# Side-chain preferences at a binding site on Cas2

A phenylalanine on a β-strand of the bacterial CRISPR-associated endoribonuclease Cas2 sits where the two helices and single strand of a 66-residue minibinder converge. A structure prediction model supplies every structure and outcome described here, so none is a measurement.

Target sequence: MTVSRMRNGWRIVWCLAVYDCPMTEREERRDYTLFRKKLLQENFLQLQYSLYVKHYPTYAQANAVIERLRSNIPAGASVAFFFVTDKQWAMTEEFYGTKKTKQKPDEYEQIDLF

Starting binder: QDEEEEEENIRRIFELIMELIELMKQLRYADPEEREKLKKKLKELWRELIREAKKADAGVFIFRNQ

The predicted pose of the binder on its target:
């Protein structure tokens, strides 16, 4: 069984992690820092504040990592994981309107935008 | 067509993600009183993102630890 049989326009290329954390209190800031460390330990690359990305060749690999990260999400925090194809990832650049912002997009930009 | 609608849904989700990130950036530098306004906007955007992700049945997983 292959991933290609799940949905016709759906392929796993990039796993985006967006972390929604209010950081007004010390515990909230500490929890953000700890979760950020876990993302980096899983080899996610920080593109900008609260936005992390990791490329996976299969959905199974991405899902396994998400399951590991799930247990590290602190109470009261929210994390969204987005599975996008190369085509959909390119759409984020077109929608965002610029790749020259102060963001640190070097790792992903060089795959598609160079 | 169904493919066109899915692409439009994905674009809308990306719009919400970009707005969410922008608000989180503003929150980093906000005064205490601005912080409360931004938190309210963030909560609304997060709810909208969840609604759009569920409607689209796209490759989006949203996890909340409550």
């Amino acid at each position: 069984m292959t991933v290609s049989r799940m949905r016709n326009g759906w392929r796993i290329v990039w796993c985006l992690a967006v972390y929604d954390c209010p950081m007004t209190e010390r515990e909230e800031r500490r929890d953000y820092t700890l979760f950020r460390k876990k993302l980096l330990q899983e080899n996610f690359l920080q593109l900008q504040y609260s936005l992390y990305v990791k490329h996976y060749p299969t959905y199974a690999q991405a899902n396994a990592v998400i399951e590991r990260l799930r247990s590290n999400i602190p109470a009261g925090a929210s994390v969204a994981f987005f599975f996008v194809t190369d085509k959909q990832w390119a759409m984020t650049e077109e929608f965002y309107g610029t790749k020259k912002t102060k963001q640190k997009p070097d790792e992903y930009e060089q795959i598609d935008l160079f | 067509q169904d493919e066109e609608e899915e692409e439009e849904n994905i674009r809308r989700i990306f719009e919400l993600i970009m707005e969410l990130i922008e608000l989180m950036k503003q929150l980093r530098y906000a005064d205490p009183e601005e912080r409360e306004k931004l938190k309210k906007k963030l909560k609304e955007l997060w709810r909208e993102l969840i609604r759009e992700a569920k409607k689209a049945d796209a490759g989006v997983f949203i996890f909340r630890n409550q």

That phenylalanine is the target's Phe82. Each mutant is compared with the baseline, the best design so far, and its substitutions are carried forward only if it becomes the new baseline.

## The strand end and helical faces

N65R scores level with the baseline. At the end of the binder's strand, arginine keeps asparagine's contacts with target residues Ile73 to Ala77 and adds a hydrogen bond to the backbone of Ser71, without evident benefit.

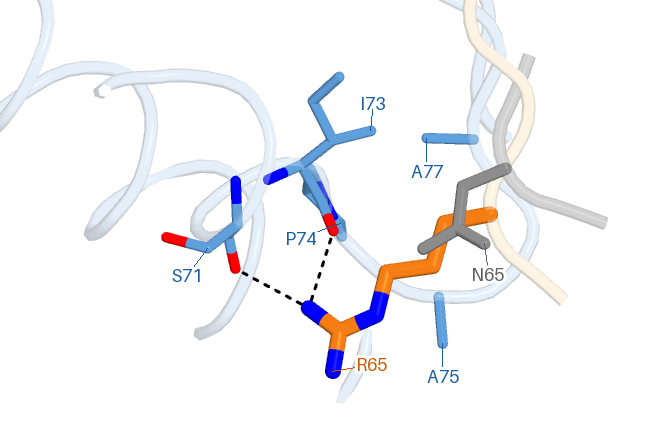
N65R beside target Ser71, Ile73, Pro74, Ala75 and Ala77, with the old side chain gray, the new one orange and target residues blue. Each close-up shows one of several predicted models, with close polar atoms joined by dashes; only those that persist from model to model count as bonds in the text.

F14Q, in the first helix, is predicted to destabilize the complex. The original phenylalanine rests against the target's Thr92, whereas the mutant cannot be placed with confidence. Its contacts are therefore unknown, but polar glutamine probably replaces the ring's hydrophobic surface poorly.

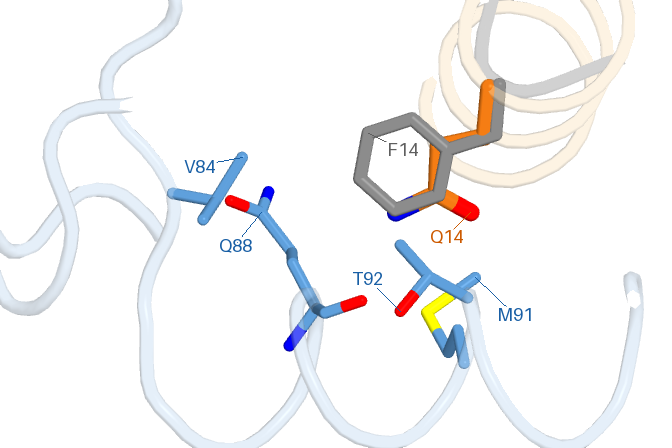
F14Q laid onto the earlier pose, with target Val84, Gln88, Met91 and Thr92.

R11Q leaves predicted binding essentially unchanged. This first-helix arginine only grazes the target's Glu94, and glutamine only grazes Phe95. The binder's Arg28 and Trp46 lose contact with target Tyr49 and Asp20, respectively, at no apparent cost.

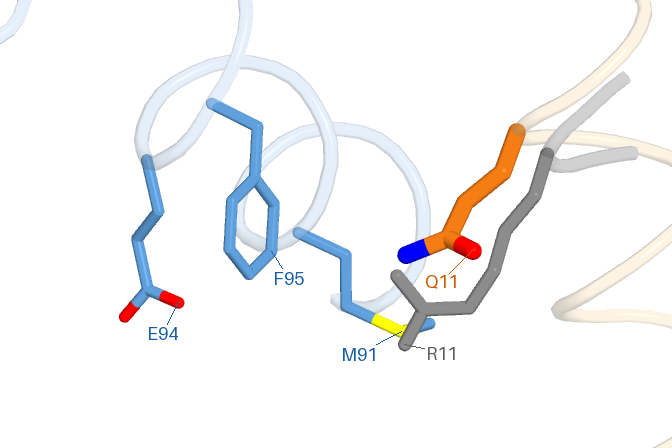
R11Q near target Met91, Glu94 and Phe95.

With L49M, in the second helix, the score again holds steady. Flexible, nonpolar methionine meets the target's Phe82 as leucine does, although binder Phe61 loses contact with target Tyr59.

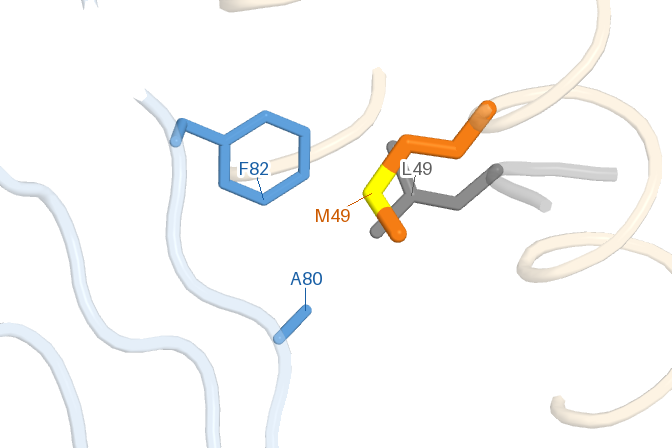
L49M beside target Ala80 and Phe82.

## The strand entrance and neighboring helices

G59K/F61I is predicted to stabilize the complex and becomes the baseline. In the loop before the binder's strand, lysine retains glycine's backbone hydrogen bond to target Phe83 and adds packing against Tyr59 and Phe83. Isoleucine keeps the backbone pairing with target Phe81 and the contact with Phe83, but gives up Tyr59. Lysine's aliphatic stem may cover the aromatic rings while β-branched isoleucine favors the strand, though neither substitution can be credited alone.

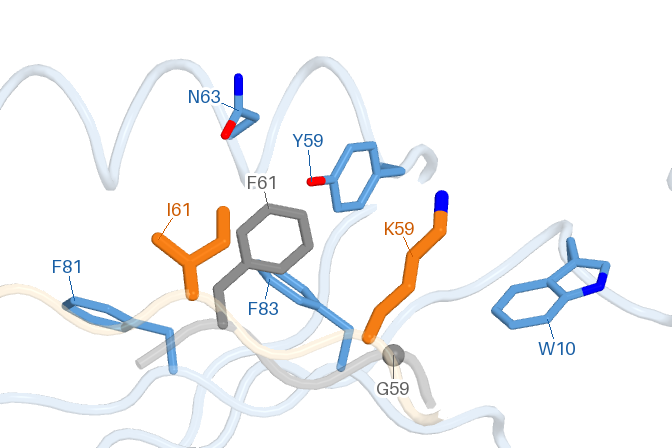
G59K/F61I with target Trp10, Tyr59, Asn63, Phe81 and Phe83.

K59I scores neither above nor below this baseline. Isoleucine preserves lysine's contacts and reaches the target's Val3, while the first helix loses some packing. Positive charge thus seems dispensable here.

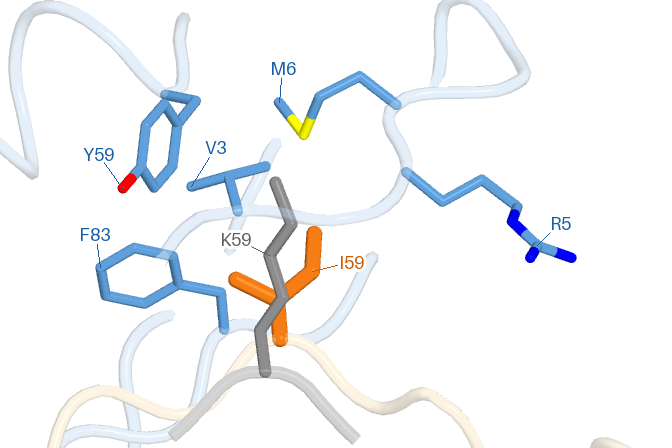
K59I among target Val3, Arg5, Met6, Tyr59 and Phe83.

M18S is predicted to boost binding greatly and is carried forward. In the first helix, methionine brushes the target's Gln48 and Tyr96, and serine merely brushes Phe95 and Tyr96. The gains lie elsewhere: binder Arg11 meets target Met91 and forms a salt bridge with Glu94, and binder Phe14 reaches Gln88, which loses its hydrogen bond to binder Glu6. The helix may seat differently, but the local contacts do not explain so large an effect.

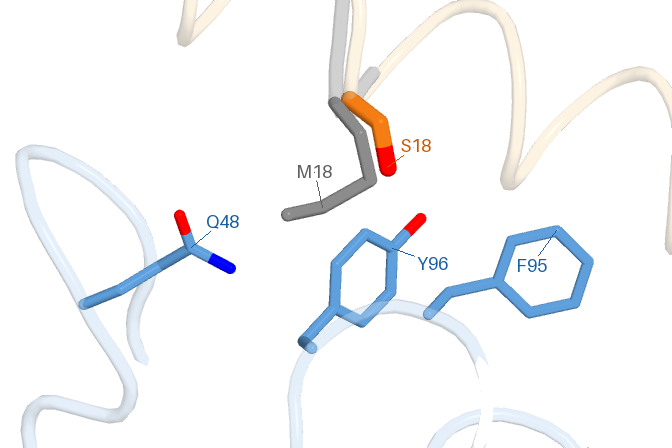
M18S near target Gln48, Phe95 and Tyr96.

The A58V mutant is expected to be a stronger binder and takes over as the baseline. Alanine in this loop has no consistent partner, whereas valine lightly touches the target's Phe82, Phe83 and Val84. Binder Trp46 trades target Ser78 for Val18, and binder Ile13 and Met24 lose Phe82 and Tyr19, respectively. The extra nonpolar surface may help fill the edge of the hydrophobic patch.

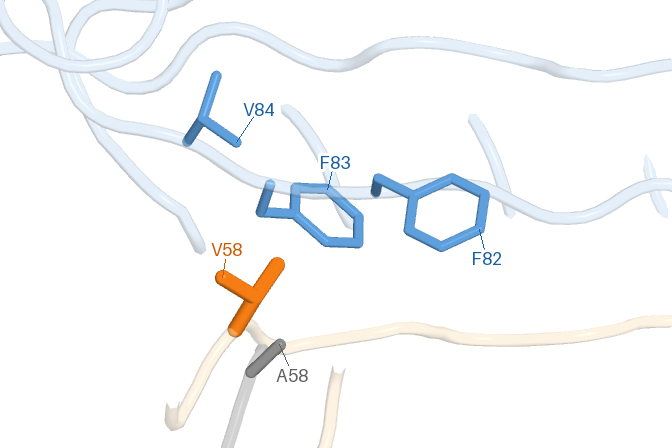
A58V beside target Phe82, Phe83 and Val84.

## The amino terminus and the sheet face

E3F makes no appreciable difference to the score. Near the start of the first helix, both glutamate and phenylalanine only skim the target's Lys87.

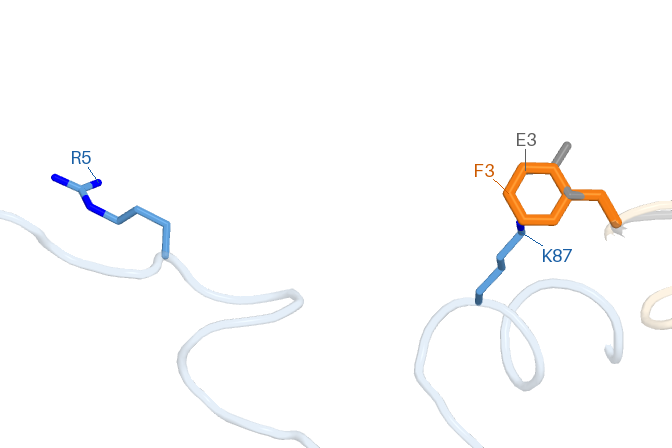
E3F near target Arg5 and Lys87.

E3D also scores on a par with the baseline, although aspartate forms a salt bridge with target Lys87. Smaller gains elsewhere accompany the loss of binder Phe14's contacts with target Gln88 and Met91. An ion pair this peripheral may be worth little in water.

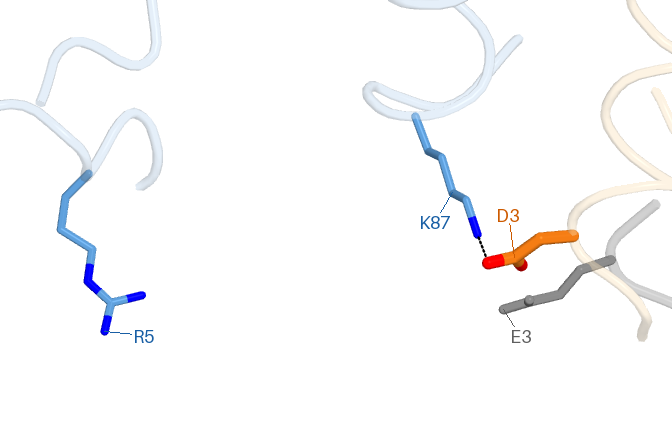
E3D near target Arg5 and Lys87.

For E3K/L49N, predicted stability is unchanged. Lysine brings a like charge close to target Lys87, while asparagine maintains leucine's contact with Phe82, which binder Ile13 also regains. Both positions appear tolerant, although compensation between the substitutions cannot be excluded.

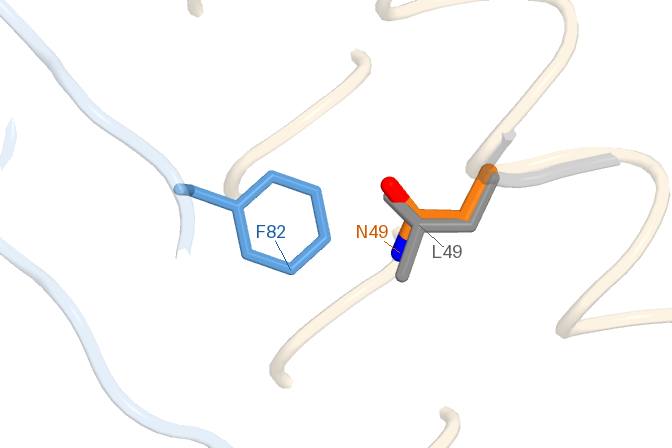
The L49N substitution beside target Phe82.

## The middle of the helices

I21T is expected to bind about as well as the baseline. The first-helix isoleucine lies against the target's Gln48, Tyr49 and Leu51, whereas threonine hydrogen-bonds to Gln48. Binder Ile17 picks up Leu51 and Met24 regains Tyr19, perhaps offsetting the lost packing.

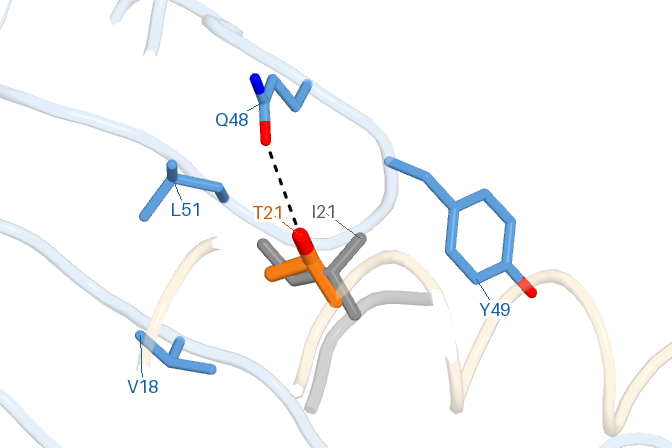
I21T with target Val18, Gln48, Tyr49 and Leu51.

S18W neither boosts nor diminishes predicted binding. Tryptophan replaces serine's glancing contacts with packing against target Gln48 and Tyr96, while binder Arg11 loses Phe95 and Phe14 loses Gln88 and Met91. Since so large a residue is tolerated, small size alone cannot explain serine's advantage over methionine.

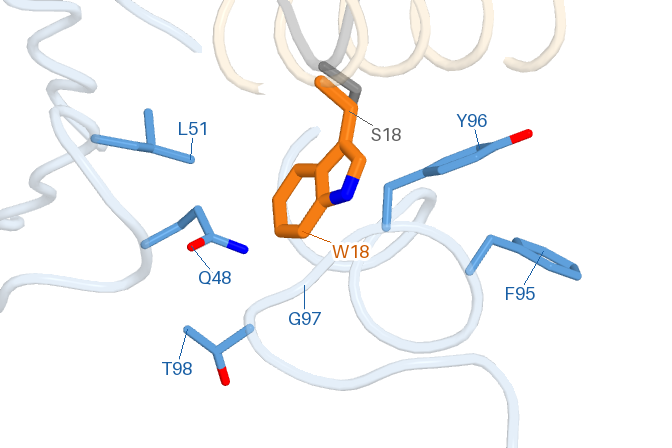
S18W among target Gln48, Leu51, Phe95, Tyr96, Gly97 and Thr98.

L42K scores above the baseline and replaces it. Leucine in the second helix scarcely reaches the target's Asp20, but lysine lies along it and forms a salt bridge. Offering a carboxylate an opposite charge in place of hydrocarbon plausibly accounts for the gain.

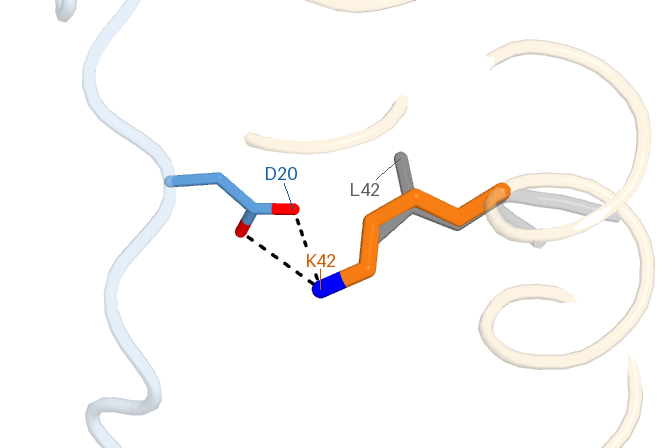
L42K beside target Asp20.

## The strand center and interface rim

I62L has no clear effect on predicted binding. Both isomers contact the target's Ala80 from the binder's strand, and binder Trp46 regains Ser78, so the exact branching seems unimportant.

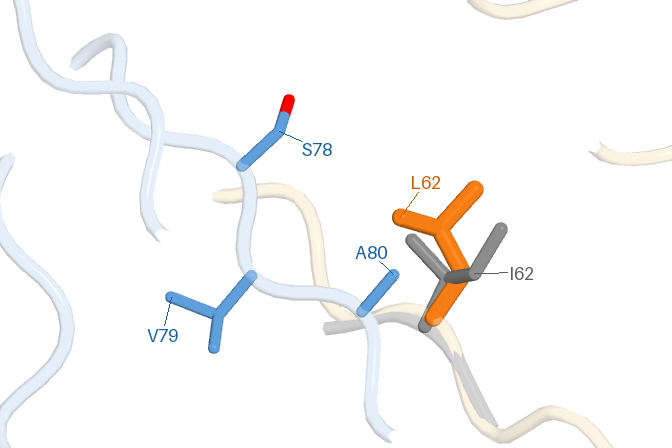
I62L with target Ser78, Val79 and Ala80.

The score is similarly unmoved by K25F, in the first helix. Phenylalanine keeps lysine's contact with target Tyr49 and adds Gln103. Meanwhile, binder Phe14 gains target Val84 and Ile21 loses Gln48.

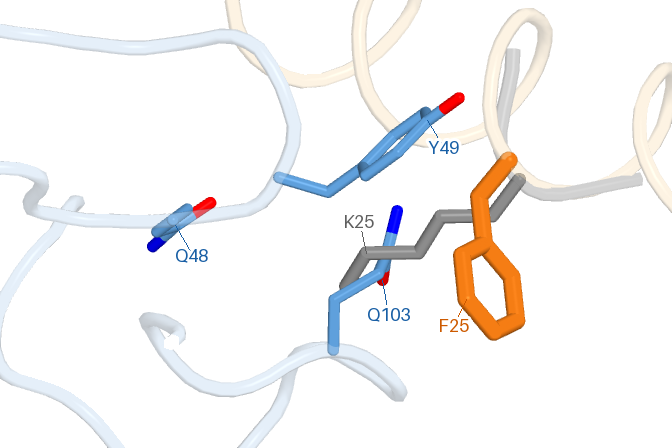
K25F near target Gln48, Tyr49 and Gln103.

K43R scores much the same as the baseline. It conserves a positive charge in the second helix, where neither side chain consistently reaches the target.

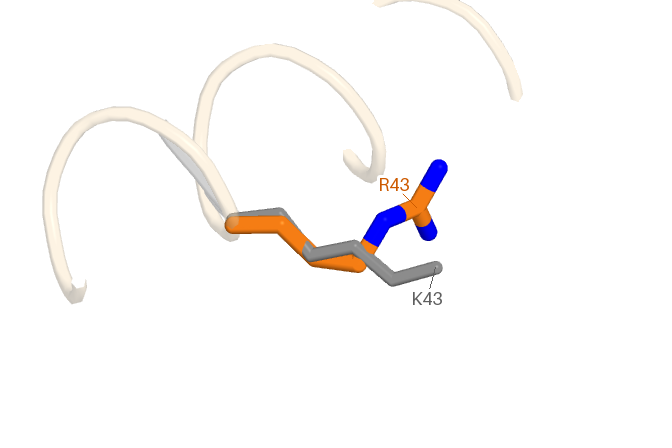
K43R, with no target residue close enough to be drawn.

E15W is predicted to leave stability about where it was. Like the first-helix glutamate it replaces, tryptophan leans on target Phe95, and binder Phe14 gains Val84. The added aromatic surface brings no evident reward.

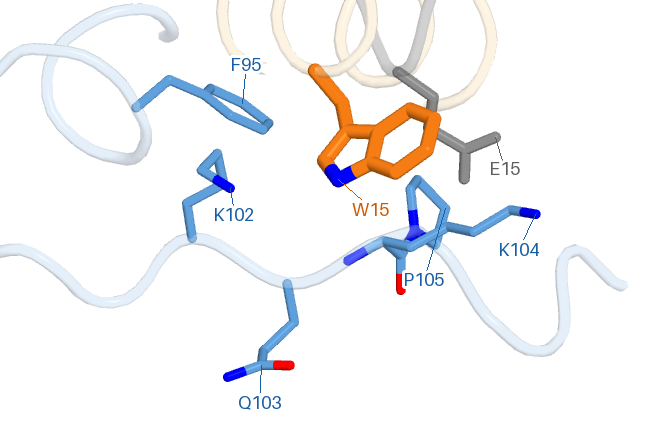
E15W with target Phe95, Lys102, Gln103, Lys104 and Pro105.

## What the site favors

The best design carries M18S/L42K/A58V/G59K/F61I. It scores far above the starting binder, and its interface is predicted with confidence.

Final binder: QDEEEEEENIRRIFELISELIELMKQLRYADPEEREKLKKKKKELWRELIREAKKADVKVIIFRNQ

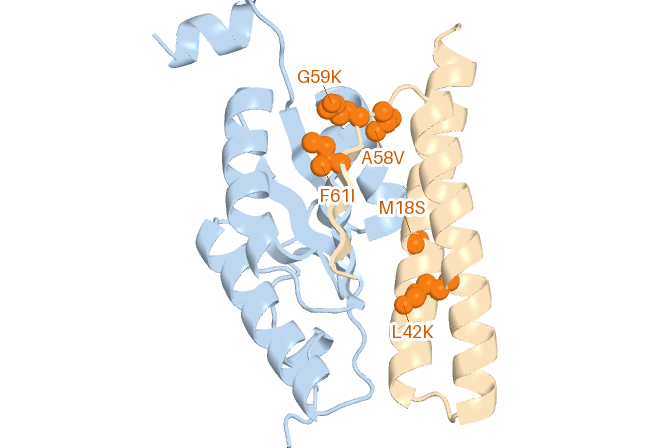
The final complex, with the target pale blue, the binder pale orange and side chains that differ from the start as orange spheres.

The predictions favor a binder that extends the target's sheet and covers the adjoining hydrophobic surface. Binder residues 59, 61, 63 and 65 pair through their backbones with the target between Gly76 and Phe83. Valine is favored at 58, and lysine or isoleucine at 59 together with isoleucine at 61. Binder Ile17, Trp46 and Phe63 supply further nonpolar packing, although their alternatives are untested.

In the helices, the predictions favor retaining Phe14 against the target's Gln88, Met91, Thr92, Phe95 and Tyr96, with serine or tryptophan at 18 and lysine at 42 to pair with target Asp20. They argue against glutamine at 14, methionine at 18 and leaving leucine beside Asp20. Extra aromatic bulk at binder positions 3, 15 and 25, or a salt bridge from position 3, offers no predicted advantage.